Side-chain substitutions in a nanobody directed at an HPt domain-containing protein

The target is an HPt domain-containing protein from Cytophagales, modelled with this sequence: MYQLISPQTIIQYFGDDDKEMLQEMVQIILDTNLNDLKHLHPHYEEKDFSSIKKKCHKAKPSMSYVGAVETRKLLEKIESDLENSRPTYEVLLEHIHIIDKELKHFLDNL

The starting nanobody, numbered sequentially rather than by an antibody scheme, is: EVQLVESGGGLVQPGGSLRLSCAASGFTFEDYIMSWVRQAPGKGLEWIGRIFFGSRTKYNPSLKSLVTISRDNSKNTLYLQMNSLRAEDTATYYCATGLVLGGGDDFGYWGQGTTVTVSS

Predicted complex (target, then binder):
Amino acid sequence: MYQLISPQTIIQYFGDDDKEMLQEMVQIILDTNLNDLKHLHPHYEEKDFSSIKKKCHKAKPSMSYVGAVETRKLLEKIESDLENSRPTYEVLLEHIHIIDKELKHFLDNL
Amino acid sequence: EVQLVESGGGLVQPGGSLRLSCAASGFTFEDYIMSWVRQAPGKGLEWIGRIFFGSRTKYNPSLKSLVTISRDNSKNTLYLQMNSLRAEDTATYYCATGLVLGGGDDFGYWGQGTTVTVSS
């Protein structure tokens, strides 16, 4: 059912005994890390690699918490070669849109 | 590289209080779920609690009334406040990143621990 996230991993990190808290924590990931990663194109156009690195680095633990291991690898790849990372970002952006939908579906089925 | 360094352990009398600190470096502290665990001599690991981003907390139900976990993101420091200490609280206390599913679960990084001895 889920291509990129792991419900098992989410529950291992956040628990399943307080669904309101689980929803709150997952919503924070949606509103902060995922939203930030959707909007890196202006930073690439301005060659603001410091901001790109910061936002990718900040999102890595959240990808682990939702079980998005392949997506975390893309973040690490971007950080390892920022100046040549634009093609990797386009793949990451595909992942981010999928994860956004999957997390919302996960929350709807609590 | 990631470092977690616990401090504040020592000898305390029964009924006393103690605040432990965990200094973190090498990662974006505010974005990590952080945990306290302890290990009494000759026993397995016991989860104390964890603190999430946004400062929400979850505690081991058996310890909930005795402990408070907090974080100061501006200092990259995790805290454990312990009150009404008893001999059974004698243990080495660790801070950690990642999952803690009860004794011995695999999770990111551990500190070296700080020892608390509660002695009458």

All structures and effects described here are computed predictions, and none rests on a binding measurement.

The first candidate substitutes I to A at position 33, in the binder's CDR1, and gives a large predicted loss. In the parent sequence, the best design at any given point, I33 rests against target Y13, F14 and Y65 and forms a backbone hydrogen bond with Y65. With alanine, the nanobody cannot be placed reliably on the target. A methyl group is probably too small to fill the space among these aromatic rings, and I33 stays.

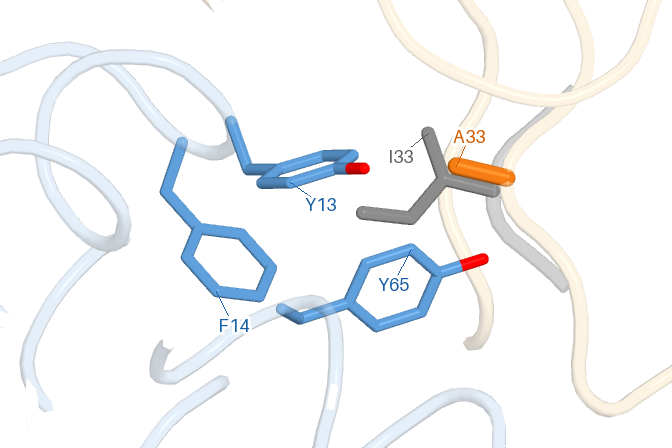
I to A at binder position 33, with the old side chain in gray, the new one in orange and target Y13, F14 and Y65 in blue. Throughout, dashed lines are the polar contacts of just the one model drawn; some don't hold up in repeat predictions, and the text doesn't count them.

Changing R to Y at position 56, in CDR2, is expected to hurt. The arginine forms salt bridges with target D18 and E24 and lies against M21. Tyrosine packs with target M21, E24 and M25 and hydrogen bonds to E24, but it carries no charge. The added packing apparently does not make up for the lost ion pairs, so R56 is retained.

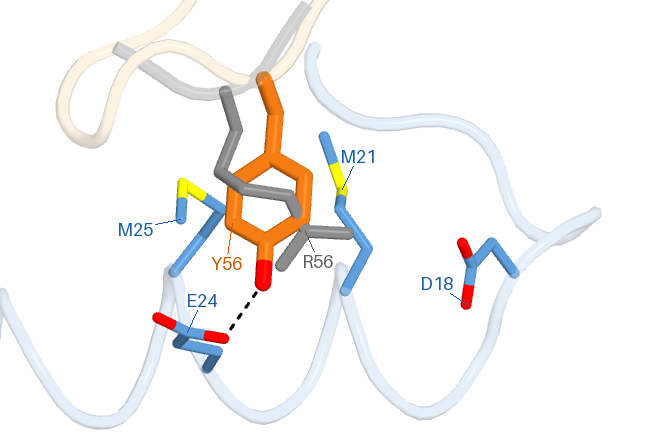
R to Y at binder position 56, with target D18, M21, E24 and M25.

The substitution I to M at position 33 leaves the prediction essentially unchanged. Methionine reaches the same target residues, Y13, F14 and Y65, and the backbone hydrogen bond persists. A flexible hydrophobic chain of about isoleucine's volume seems an adequate replacement, but it offers no advantage and is not adopted.

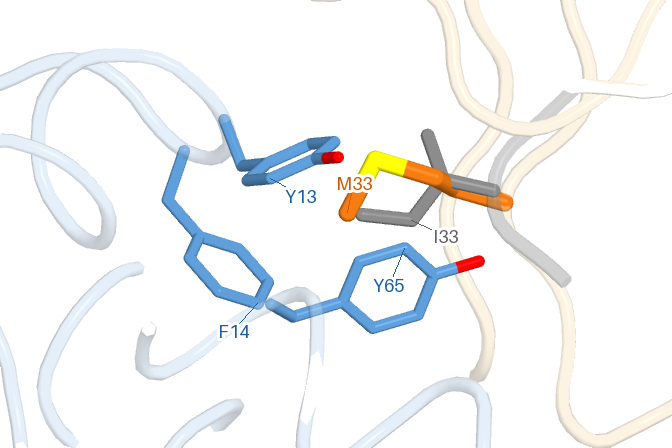
I to M at binder position 33, with target Y13, F14 and Y65.

A candidate with I to W at position 33 is strongly disfavored by the calculation. Where isoleucine fits against the target's three aromatic residues, tryptophan yields no dependable bound arrangement. Its rigid double ring is plausibly too bulky, which together with the alanine result suggests a site with a narrow size preference. The parent sequence stands.

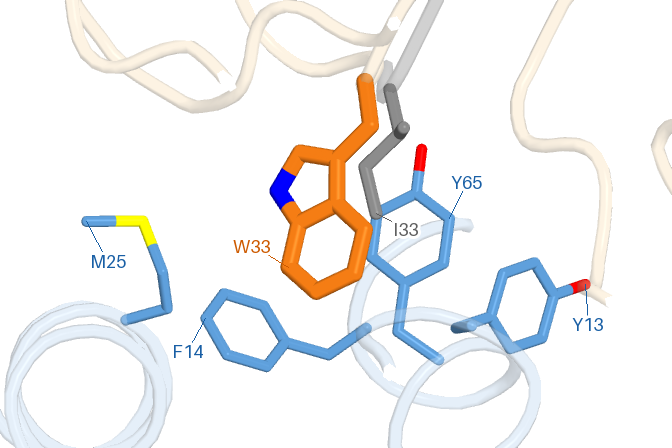
I to W at binder position 33, with target Y13, F14, M25 and Y65.

Elsewhere in CDR1, T to E at position 28 is predicted to be neutral. The threonine hydrogen bonds to target H57, whereas the glutamate lies against target K58. Although acid and lysine carry opposite charges, no salt bridge appears between them. One modest contact seems to replace another, and T28 remains.

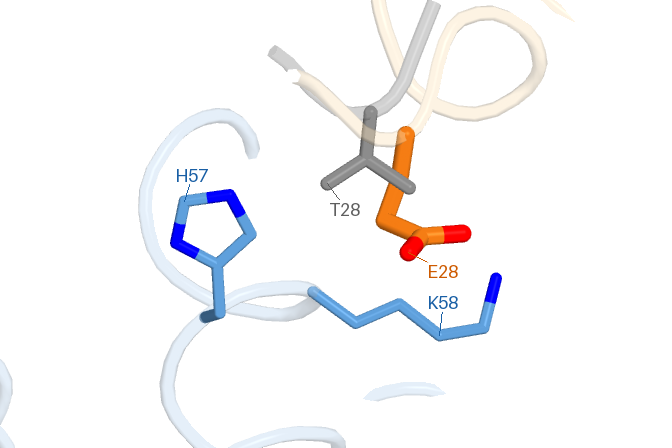
T to E at binder position 28, with target H57 and K58.

In CDR3, L to P at position 99 makes no appreciable difference to the calculation. Leucine touches target Q12 and Y13, while the more compact proline reaches only Y13. The contact with Q12 therefore appears to contribute little. The substitution is not carried forward.

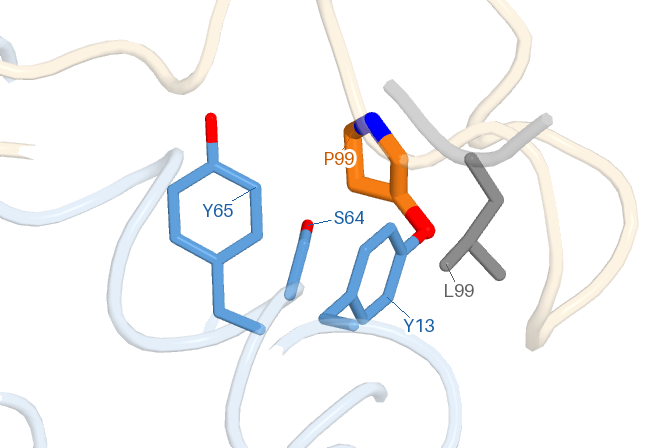
L to P at binder position 99, with the old binder superposed on the new pose and target Y13, S64 and Y65 drawn.

The substitution G to R at position 54, in CDR2, is a predicted gain. Glycine has no lasting contact with the target, whereas arginine extends far enough to lie against target I28. No salt bridge is seen, so the benefit may come from the hydrocarbon portion of the long side chain covering a nonpolar residue. This candidate becomes the parent sequence.

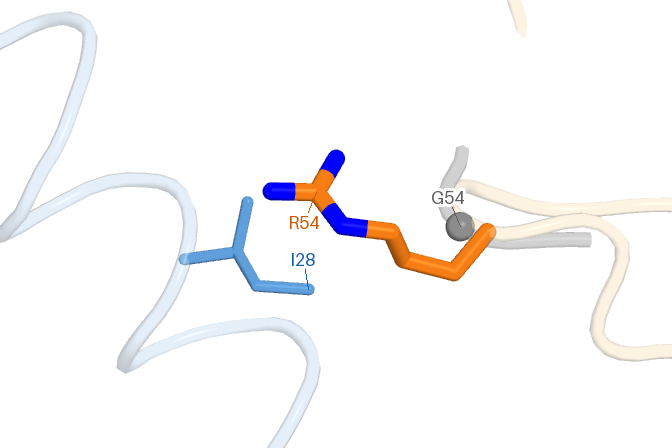
G to R at binder position 54, with target I28.

With F to L at position 53, the nanobody is predicted to bind much worse. This CDR2 phenylalanine spans a hydrophobic patch made of target F14, M25, I28, I29 and Y65, but leucine only grazes M25 and I28. Hydrophobic character alone seems insufficient here, and the reach and broad face of the ring probably matter. F53 is kept.

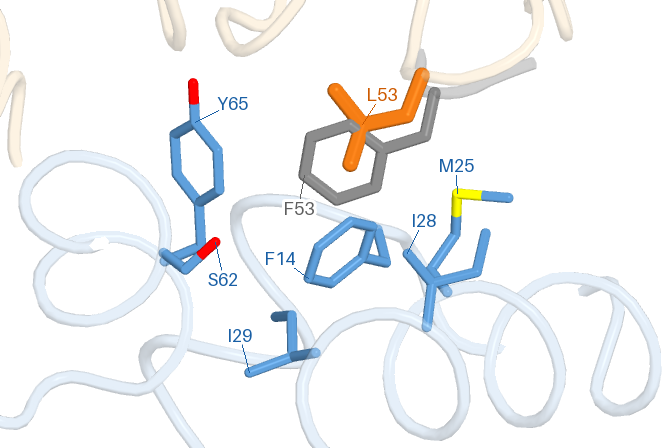
F to L at binder position 53, with target F14, M25, I28, I29, S62 and Y65.

At the neighboring residue, F to I at position 52 brings a large predicted loss. F52 contacts target F14, M21 and M25, and isoleucine holds only the two methionines. Binder F53 also loses target I28, and binder K58 loses its hydrogen bond to the backbone of target F14. The ring, which is retained, thus appears both to pack on the target and to position nearby CDR2 residues.

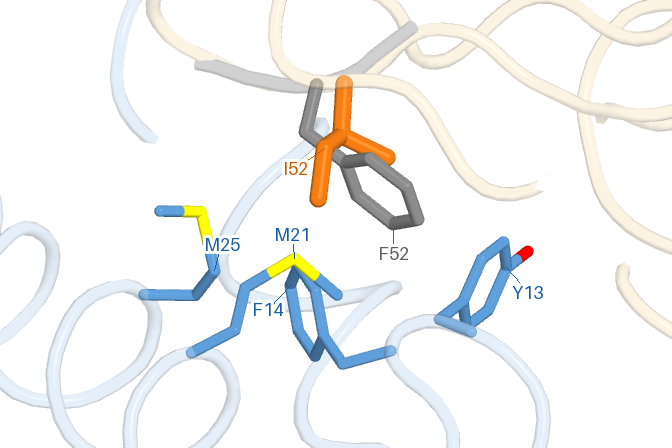
F to I at binder position 52, with target Y13, F14, M21 and M25.

Substituting K to V at position 58 of the binder is expected to hurt severely. This CDR2 lysine donates a hydrogen bond to the backbone of target F14, pairs with D17 and runs alongside M21. Valine is short and uncharged and can supply neither polar interaction. That may be why no trustworthy complex emerges, and the lysine stays.

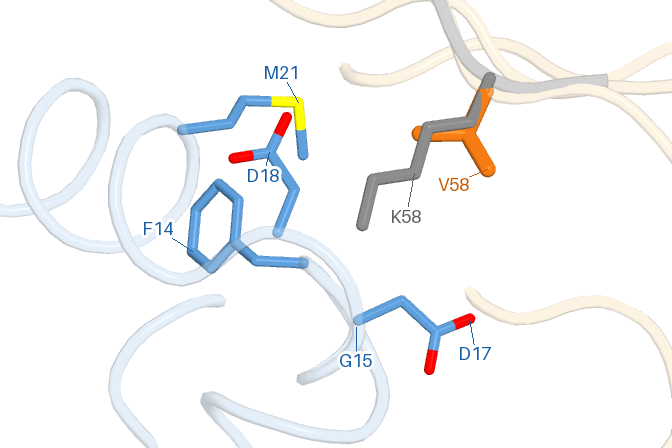
K to V at binder position 58, with target F14, G15, D17, D18 and M21.

The calculation favors Y to L at position 32, in CDR1. Both side chains rest on target P61, but with leucine, binder G26 gains a backbone hydrogen bond to target H57 and binder F27 also meets P61. The smaller residue may let the loop settle closer to this helical part of the target. L32 joins R54 in the parent sequence.

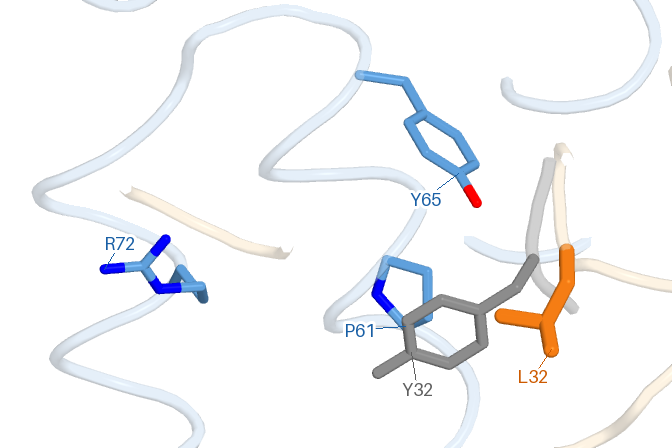
Y to L at binder position 32, with target P61, Y65 and R72.

On this background, I to L at position 33 is expected to help. Leucine preserves the packing with target Y13, F14 and Y65 and the backbone hydrogen bond to Y65. The differences lie elsewhere: binder R56 gains contact with target M25 and binder D106 hydrogen bonds to target Y13, while binder F27 leaves target P61. Moving the branch one carbon outward at constant volume may subtly reseat the nanobody. L33 is carried forward.

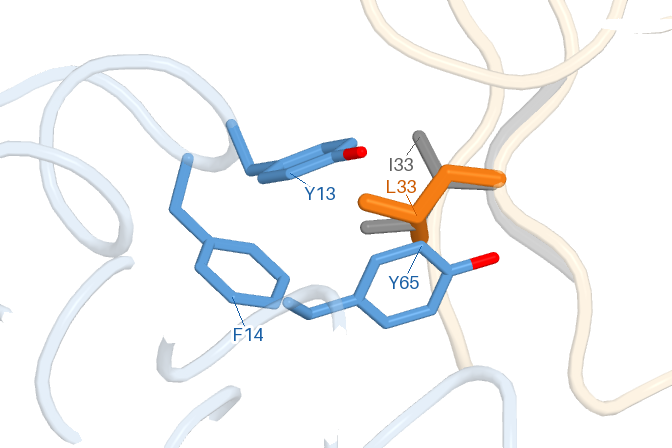
I to L at binder position 33, with target Y13, F14 and Y65.

A candidate bearing V to I at position 100, in CDR3, is predicted to bind about as well as the parent sequence. Neither residue engages the target consistently. Binder F27 regains target P61, while binder L99 loses target Q12 and Y13. These indirect shifts may cancel or may simply be minor, and V100 is left in place.

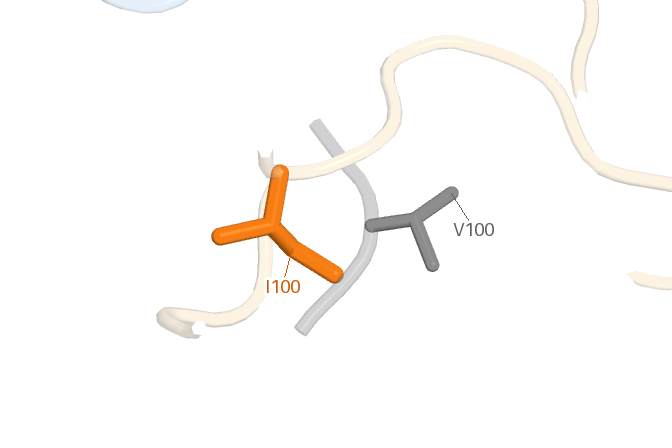
V to I at binder position 100, with no target residue near enough to be drawn.

The substitution L to I at position 99 is neither favored nor disfavored. Leucine's packing against target Q12 and Y13 shrinks to a glancing contact with Y13. As with proline, reduced contact has no evident cost, suggesting that this position bears little of the interface. L99 remains.

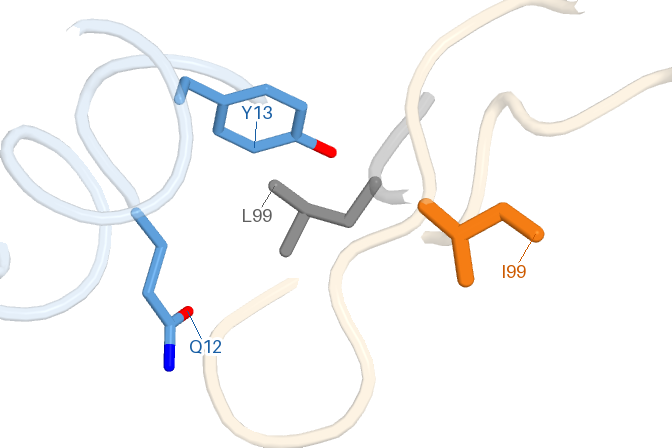
L to I at binder position 99, with target Q12 and Y13.

Changing K to M at position 58 of the binder gives a predicted loss. Methionine resembles lysine in length but lacks its charged amino group, and it only brushes target M21. The salt bridge to target D17 and the hydrogen bond to the F14 backbone disappear, as does the bond from binder D106 to target Y13. Taken with valine, this points to the charged tip as the important feature, and lysine is kept.

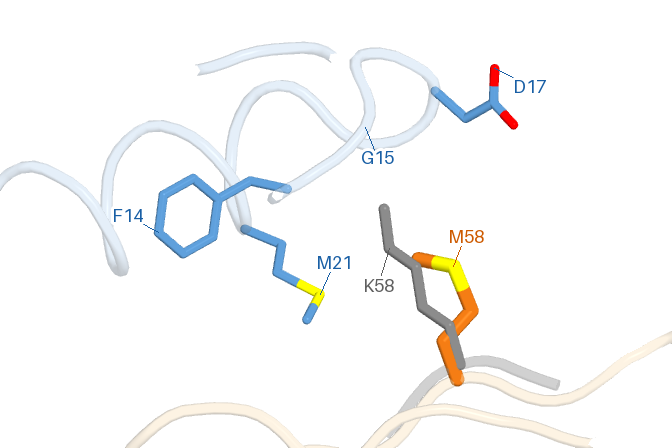
K to M at binder position 58, with target F14, G15, D17 and M21.

In CDR2, R to Y at position 50 is heavily disfavored by the calculation. Arginine hydrogen bonds to the backbone of target Y13, and with tyrosine the binding geometry becomes uncertain. A hydroxyl can also donate a hydrogen bond, but on a rigid ring it may be unable to reach the same acceptor. The parent sequence is unchanged.

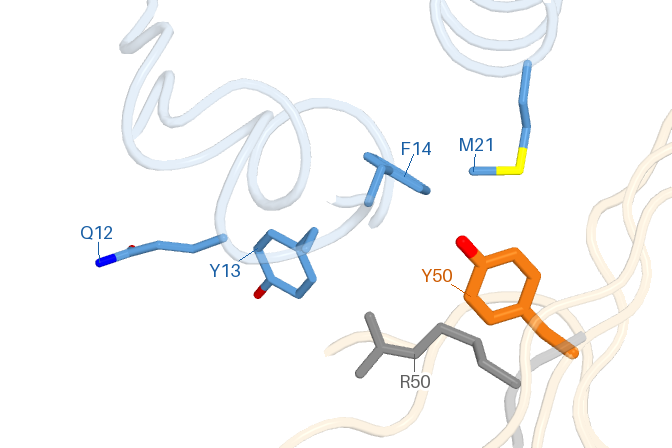
R to Y at binder position 50, with target Q12, Y13, F14 and M21.

The candidate with R to I at position 50 is predicted to bind far worse. Isoleucine has no side-chain donor for the backbone of target Y13, and no convincing placement is found. Both replacements are consistent with a need for arginine's long, charged donor, although without a reliable structure the cause remains open. R50 is retained.

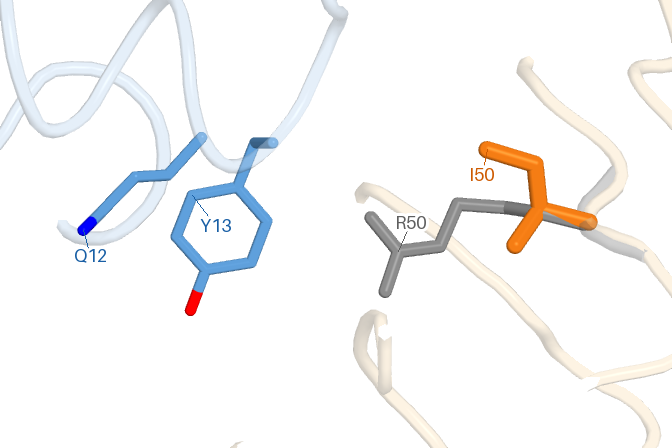
R to I at binder position 50, with the variant superposed on the earlier design's pose and target Q12 and Y13 drawn.

The best design overall combines G to R at position 54, Y to L at position 32 and I to L at position 33. It is predicted to bind far better than the starting nanobody, and its interface is modelled with confidence. Its sequence is: EVQLVESGGGLVQPGGSLRLSCAASGFTFEDLLMSWVRQAPGKGLEWIGRIFFRSRTKYNPSLKSLVTISRDNSKNTLYLQMNSLRAEDTATYYCATGLVLGGGDDFGYWGQGTTVTVSS

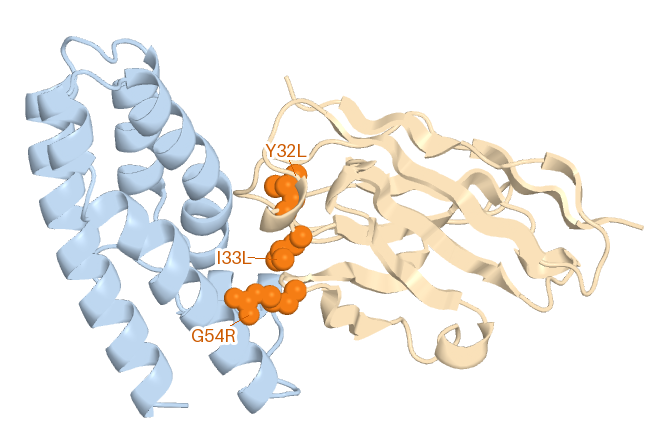
The whole final complex, with the target in pale blue, the binder in pale orange and the side chains that differ from the start as orange spheres.

The predictions favor a binder that covers the target's aromatic and aliphatic surface, formed by Y13, F14, M21, M25, I28, I29 and Y65, with closely fitted side chains from CDR1 and CDR2. Binder positions 52 and 53 do best with phenylalanine. Position 33 calls for a medium-sized hydrophobic residue, with leucine the best of those tried. Leucine is also preferred to tyrosine at position 32, beside target P61, and arginine to glycine at position 54, beside target I28.

Around this core, the calculation favors long, positively charged binder residues: R50 for the backbone of target Y13, K58 for target D17 and the F14 backbone, and R56 for target E24. Binder positions 28, 99 and 100 tolerate the substitutions tried but gain nothing from them. The changes to avoid, on these predictions, are a very small or very bulky residue at position 33, smaller aliphatic residues in place of the rings at 52 and 53, and uncharged replacements at 50, 56 and 58.